Scientist: How does a small protein grip a site where acidic and basic side chains lie among nonpolar patches? The target is the pyruvate carboxyltransferase domain of 2-isopropylmalate synthase from Solidesulfovibrio magneticus, and the binder has 88 residues in two helices and a loop.

Target sequence: VYIFDTTLRDGEQSPGATMTREEKVRMARQLETLGVDIIEAGFPAASEGDFQAVSAIAAAVKTPVVAALCRALASDIDRGFEAIKGAQRRRIHTFLATSELHMQHKLNKTPTQVLDMIEAAVSHAASKGVEVQFSAEDASRSEPAFLVAACERAINAGATILNIPDTVGYAQPAEFAELIRHLMTTVRGAGGVTFAVHCHNDLGLAVANTLAALHAGARQAEVTLSGIGERAGNASLEQVVMGLNTRPNYYNLTTGIVTEELF

Starting binder: MSELEIRADVALFMIFEFYDSFERRLEILVRVLEDYAEGRSPRSLEETIRLARRLIRKAERAARLLAKYIAEYERLLREVAEERRRAQ

Modelled complex:
Amino acid sequence: VYIFDTTLRDGEQSPGATMTREEKVRMARQLETLGVDIIEAGFPAASEGDFQAVSAIAAAVKTPVVAALCRALASDIDRGFEAIKGAQRRRIHTFLATSELHMQHKLNKTPTQVLDMIEAAVSHAASKGVEVQFSAEDASRSEPAFLVAACERAINAGATILNIPDTVGYAQPAEFAELIRHLMTTVRGAGGVTFAVHCHNDLGLAVANTLAALHAGARQAEVTLSGIGERAGNASLEQVVMGLNTRPNYYNLTTGIVTEELF
Amino acid sequence: MSELEIRADVALFMIFEFYDSFERRLEILVRVLEDYAEGRSPRSLEETIRLARRLIRKAERAARLLAKYIAEYERLLREVAEERRRAQ
């Protein structure tokens, strides 16, 4: 199982935690020492400060993949690539909302136009020669057949990681596991990519939903370093790893996390 | 697009993301309360209230971030307009 830590991007939106560039680099080195597989370092297109922080992280760590969050736009992807250029292992994480609400209100696009946008963005990112992750934002509010089509377009365009978020935050673990199994059995090319999950904790189920999805065949878990008392809205890295390690005969899954460094 | 224009467009994107987050928490809240009121919920009243309060706090956070990005967007639009005038 790959551990994808988004503390420095999604977690930074947590209350009271505006970090300096130097603090972000120190956190990235701690995540490296912990054995995190992928560090999502930030959102370079958002500001020059975000760009420089991502670039500093990319230069500072050596073992983890450094990922940059990019909208499904060539300009975002170009900036993201430039920001992570100094990393030894690099990923562009692009995303597009696939729910009817978002397509109508923000994008003013037809479903076919959204699929074409996915294909264009993913192929542009792939042309940079880095790993490409695609997230189908609002997956739980998307038509199932459209979600399958979006995944297929992303795979065909060169994505090797498909992230399926639990964006509503109310899914039960069995329901979310069934969604993952459905995608893995229905999406053409599913056997050639890694399915990732990113679960919201609105009902206290983010860790349970993440573990259920991993049991169902997902192999990347998107998590943050957050104490149980912090309401970051993500699955806890510590609890996901300990959940796998406590039940080895049930899950039969391992991570690269150095468990001595968790506490 | 110029760097300022890209940043403005990202700020606008963040406005919509936090609006959606706010709306989503309210949708869940309504469902949780309705299920309890109609006898479909496995939660006690106390559990329902705790969950409702947590959802309200998350919606409040989303609203504060929404306001933050509205202010950021307004600032960036003024800078974009100034940049365009200097280019003319």

Colleague: It has to cover nonpolar surface while finding partners for the charges it takes out of water. All the structures and binding outcomes we discuss are computed predictions, not measurements.

Scientist: Where does I6E/F13E stand relative to the starting binder?

Colleague: Behind it in predicted binding, so the start stays. On the binder's first helix, F13 rests against target F43, R71 and F95, while I6 only grazes the target. With both glutamates, no reliable bound arrangement emerges. A charge probably suits that aromatic patch poorly, though the two replacements aren't separated.

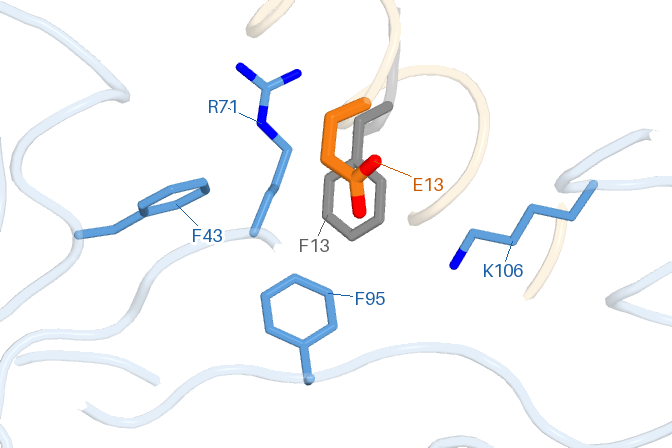
F13E, with the old side chain gray, the new one orange, and target F43, R71, F95 and K106 blue. Each close-up shows one of several predicted models, with close polar atoms joined by dashes; the text counts only contacts that most of the models share.

Scientist: Is R25N/R31L deleterious, advantageous or neutral?

Colleague: Deleterious to predicted binding, so it is dropped. On the first helix, binder R25 forms a salt bridge with target D202, and binder R31 hydrogen-bonds to target Y170. The variant can't be placed with confidence. Asparagine lacks the charge and leucine the side-chain hydrogen bond, so either loss could matter.

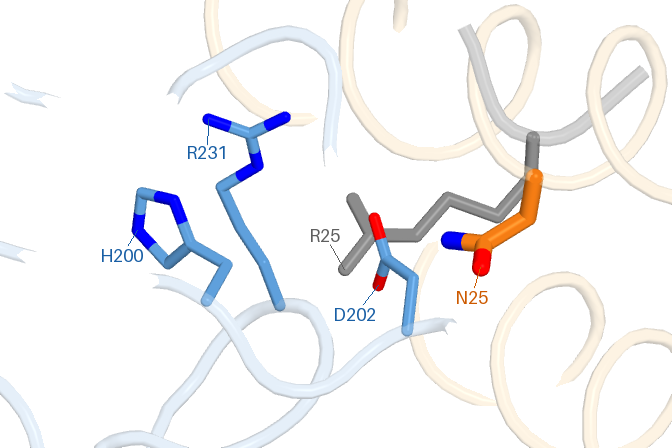
R25N beside target H200, D202 and R231.

Scientist: Tell me how L4A/I6Y affects binding.

Colleague: It strengthens predicted binding and becomes the best design so far. Binder Y6 lies against target A45, S75 and R79 and hydrogen-bonds to the side chain and backbone of D76. Tyrosine offers a broad ring and a hydroxyl, both missing from isoleucine. Binder position 4 makes no lasting contact before or after, so Y6 is the likelier cause, though it isn't tested alone.

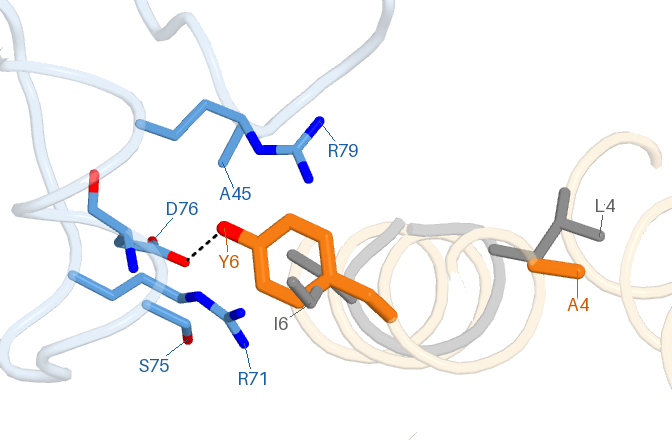
I6Y and L4A, with target A45, S75, D76 and R79.

Scientist: Does Y6E/R7E/R24Y gain or lose affinity compared with that design?

Colleague: It loses a great deal of predicted affinity and is discarded. No dependable complex emerges. The binder gives up the Y6 ring, R7's salt bridge to target E48, and R24, which lies against target R141 and V168. The new glutamates would sit near target D76 and E48, so repulsion is plausible.

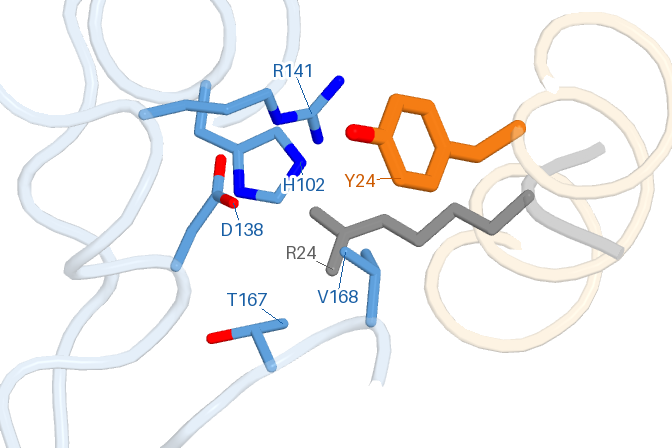
R24Y near target D138, R141, T167 and V168.

Scientist: For Y6E/V10W/R24Y, which way does binding move, if at all?

Colleague: There is no clear predicted change, so it isn't adopted. Binder E6 has no stable contact, but W10 keeps valine's contacts with target F43, A45 and A46 and adds R71. Binder Y24 meets target R141 and T167. Gains may offset losses. The previous design shares Y6E and R24Y, so R7E is harmful there, V10W compensates here, or both.

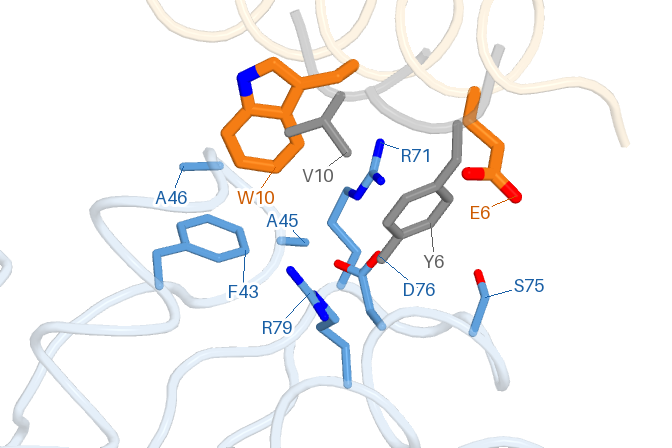
V10W and Y6E, with target F43, A45, A46, R71 and D76.

Scientist: Would you label R7G/E17Y/L65H a gain, a loss or neutral?

Colleague: A predicted loss, so it is set aside. Binder G7 loses the salt bridge to target E48, and binder Y17 trades one with target K106 for a glancing contact with target D10. On the second helix, binder L65 covers target Q13 and P15, whereas histidine only skims Q13. Glycine may also loosen the first helix.

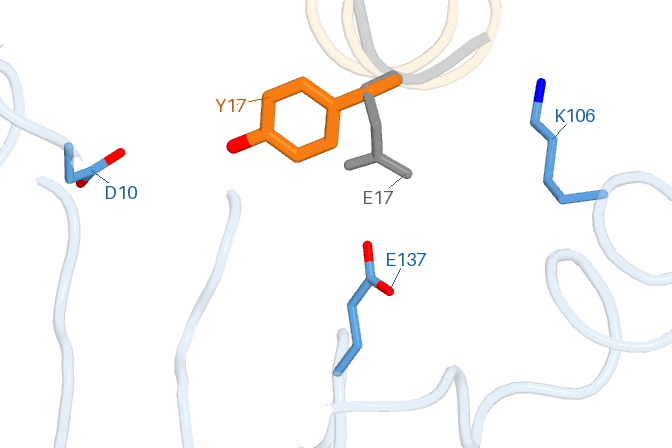
E17Y with target D10, K106 and E137.

Scientist: Where does L51I/K58R stand against the best design so far?

Colleague: Ahead in predicted binding, and both second-helix replacements are kept. Binder position 51 touches target L203 either way. Binder R58 retains lysine's salt bridge to target D202, adds hydrogen bonds to H200 and the A232 backbone, and lies against A232 and G233. Arginine's branched tip can serve several partners at once, which may explain the gain.

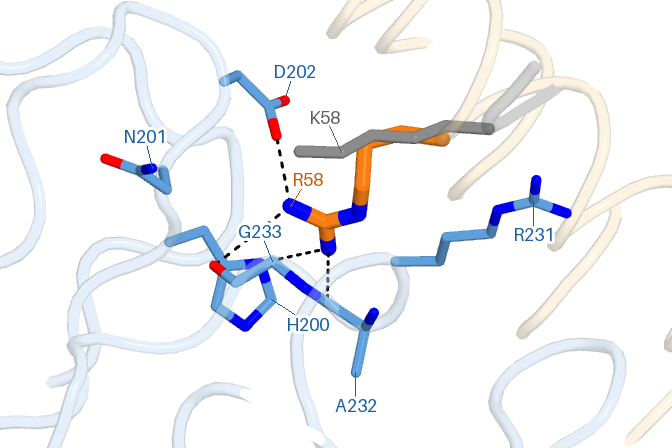
K58R among target H200, D202, A232 and G233.

Scientist: Is R7E/F13E advantageous, neutral or deleterious?

Colleague: Severely deleterious in the prediction, with no trustworthy placement, so it is rejected. Binder R7 pairs with target E48 and hydrogen-bonds to the backbone of P44 and A45, while binder F13 covers target R71 and F95. Glutamate can reproduce neither role. Each replacement has appeared in another losing design, though never alone.

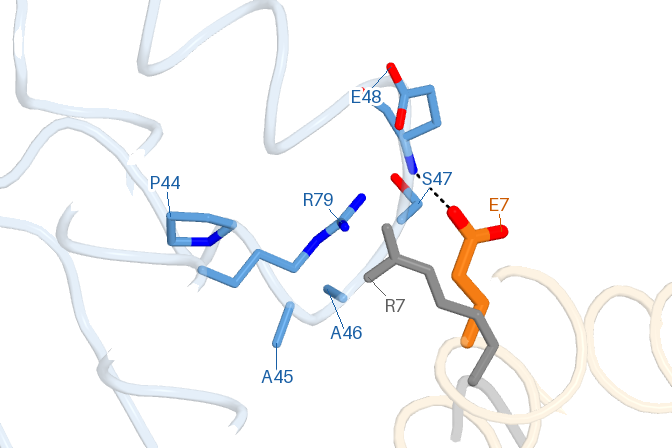
R7E beside target P44, A45, E48 and R79.

Scientist: Tell me what M14L/F16E/R24I does to binding.

Colleague: It strengthens modelled binding, and all three carry forward. Binder L14 still meets target F43, and binder position 16 still only brushes target K106. Binder R24 has a salt bridge to target D138 but sits close to the positive R141. Isoleucine gives up both and keeps the contact with target V168. Relief of that repulsion may outweigh the lost bridge, though the other replacements could contribute.

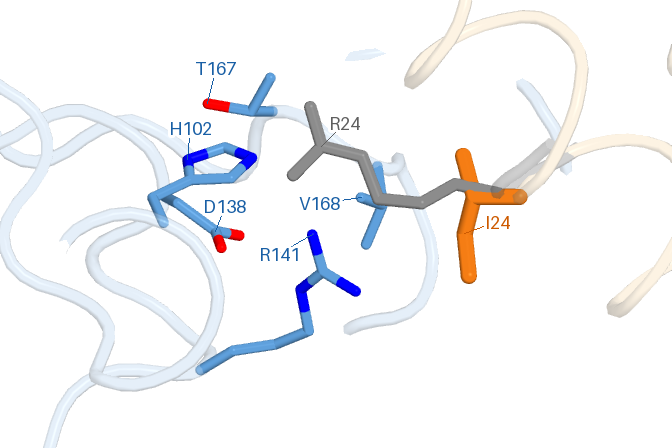
R24I near target D138, R141 and V168.

Scientist: Does I28L/V80I gain or lose affinity?

Colleague: Neither; predicted affinity is about the same, and the pair isn't kept. Binder position 28, on the first helix, leans on target Y170 with either side chain. Binder position 80, on the second, has no persistent contact in either form.

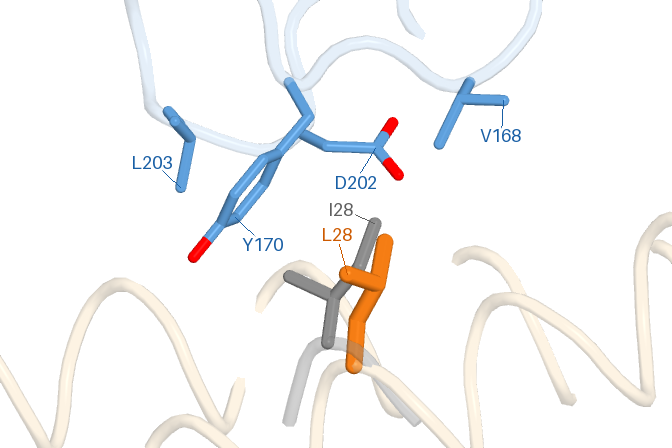
I28L with target V168, Y170, D202 and L203.

Scientist: In which direction, if any, does Y6K/R54H/R61N move binding?

Colleague: Downward, as predicted binding deteriorates, so it is dropped. Binder K6 loses all of tyrosine's contacts. On the second helix, binder H54 preserves those with target N201 and D202. Binder N61 stays against target S14 and P15 and hydrogen-bonds to the target Q13 backbone, but loses arginine's salt bridge to target D10. That points to binder positions 6 and 61 without separating them.

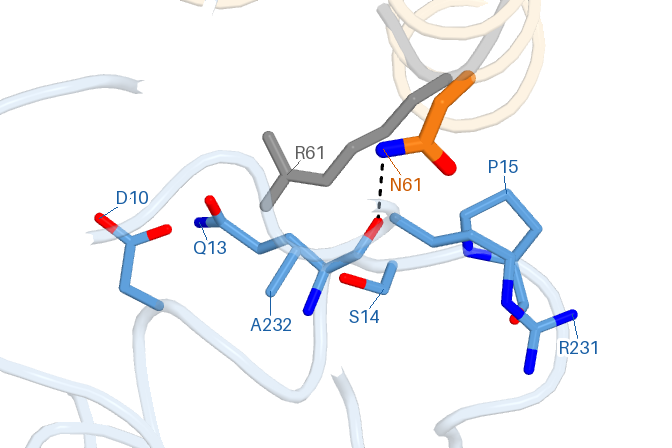
R61N beside target D10, Q13, S14 and P15.

Scientist: Gain, loss or neutral for R7H/D20T/R58F?

Colleague: A loss in computed binding, and none is retained. Each replacement removes a salt bridge: binder position 7 with target E48, 20 with target K106, and 58 with target D202. All three new side chains still touch the target, which suggests that contact alone doesn't substitute for charge pairing.

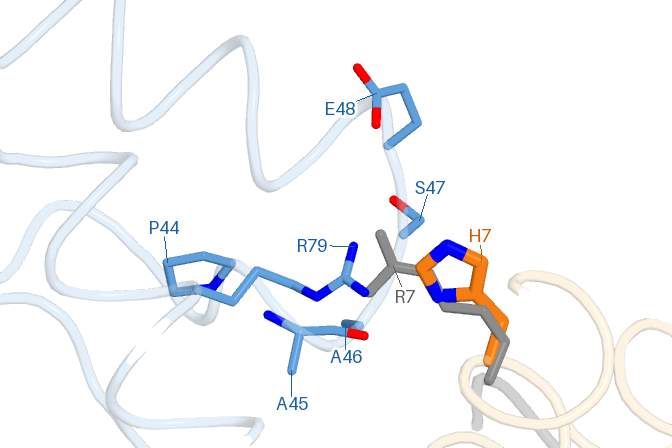
R7H near target A45, S47 and E48.

Scientist: Where does Y6W/V10Y stand relative to the best design so far?

Colleague: Far behind in predicted binding, so it is discarded. Binder W6 still touches target A45 and R79 but makes no hydrogen bonds to D76. Binder Y10 gains a hydrogen bond to target Q13 and leaves A45. The salt bridges of binder E3 and R7 also vanish, so the larger rings may shift the helix. Size at position 10 isn't a sufficient explanation, since the earlier design with W10 holds level.

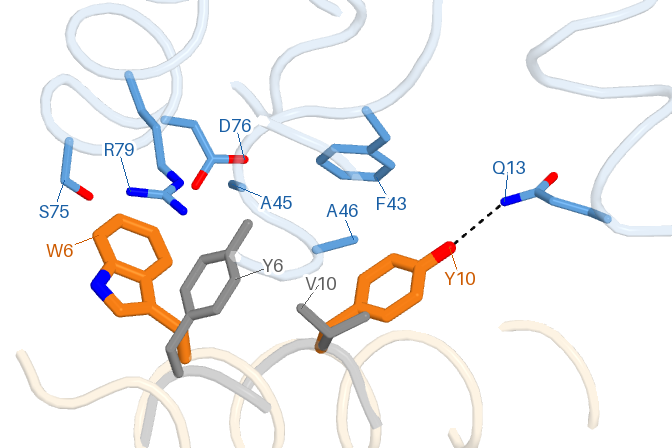
Y6W and V10Y, with the old binder laid onto the new pose, beside target Q13, F43, A45, D76 and R79.

Scientist: Is V10I/E17D/R61K neutral, deleterious or advantageous?

Colleague: Strongly deleterious to predicted binding, so it is rejected. Binder I10 keeps target A45 but loses F43 and A46, while binder D17 still pairs with target K106. Binder K61 merely grazes target S14, where arginine engages target D10, Q13, S14, P15 and A232. Every charge is conserved, so shape and hydrogen-bond geometry probably matter.

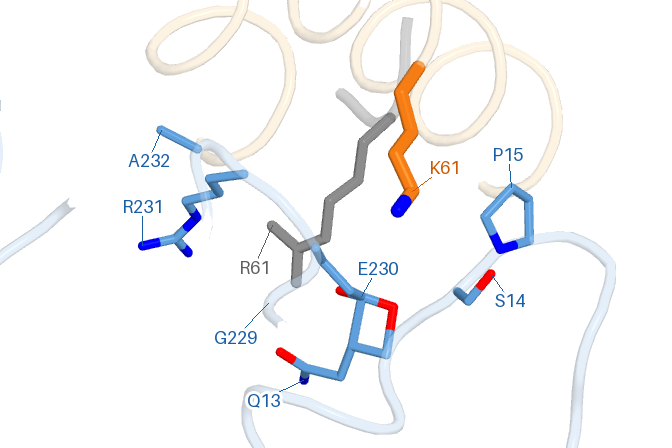
R61K with target Q13, S14, P15 and A232.

Scientist: Tell me how binding responds to I28L/D35E/P42D.

Colleague: It is predicted to strengthen, and all three are kept. Binder L28 now reaches target V168 and D202 as well as Y170. Binder E35, on the first helix, just brushes target Y170, and D42, in the binder's loop, has no steady partner. Since I28L with V80I brings no gain, the acidic replacements may contribute, but their contacts don't explain how.

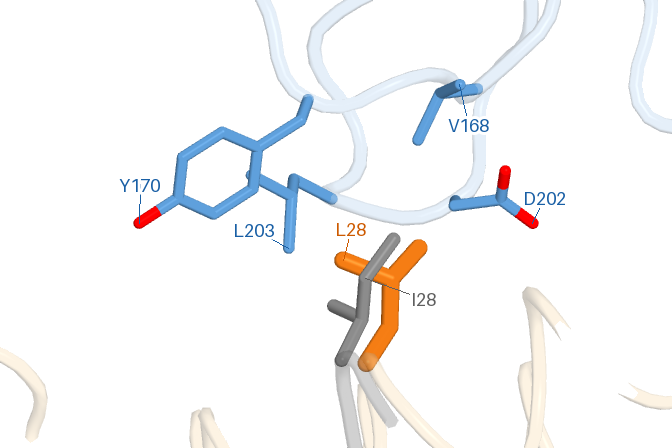
I28L among target V168, Y170, D202 and L203.

Scientist: Which design is best overall?

Colleague: That one, carrying L4A/I6Y/M14L/F16E/R24I/I28L/D35E/P42D/L51I/K58R. It is predicted to bind far better than the start, with a confidently modelled interface.

Final binder: MSEAEYRADVALFLIEEFYDSFEIRLELLVRVLEEYAEGRSDRSLEETIRIARRLIRRAERAARLLAKYIAEYERLLREVAEERRRAQ

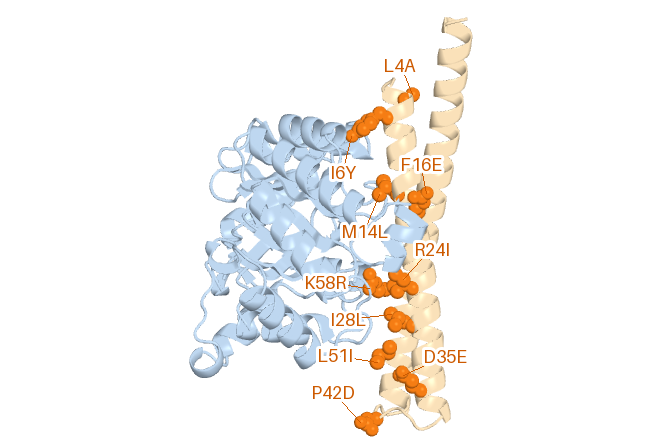
The whole final complex, with the target pale blue, the binder pale orange, and side chains that differ from the start as orange spheres.

Scientist: So what does this target want from a binder?

Colleague: On the binder's first helix, the predictions favor tyrosine at 6, for packing and hydrogen bonds to target D76, and arginine at 7, facing target E48. Nonpolar binder V10, F13 and L14 gather around target F43, and aliphatic residues at binder 24 and 28 cover target V168 and Y170. Binder acids E3, D9 and D20 pair with target R79, R71 and K106, respectively.

They also favor arginines at binder 25 and 58, one from each helix, both engaging target H200 and D202. Binder R61 and L65 cover the target loop from Q13 to P15.

Designs fare worse when they put glutamate at binder 7 or 13, remove several salt bridges, enlarge 6 and 10 together, or replace R61, even with lysine. Because the replacements come in groups, these preferences for individual positions remain inferences.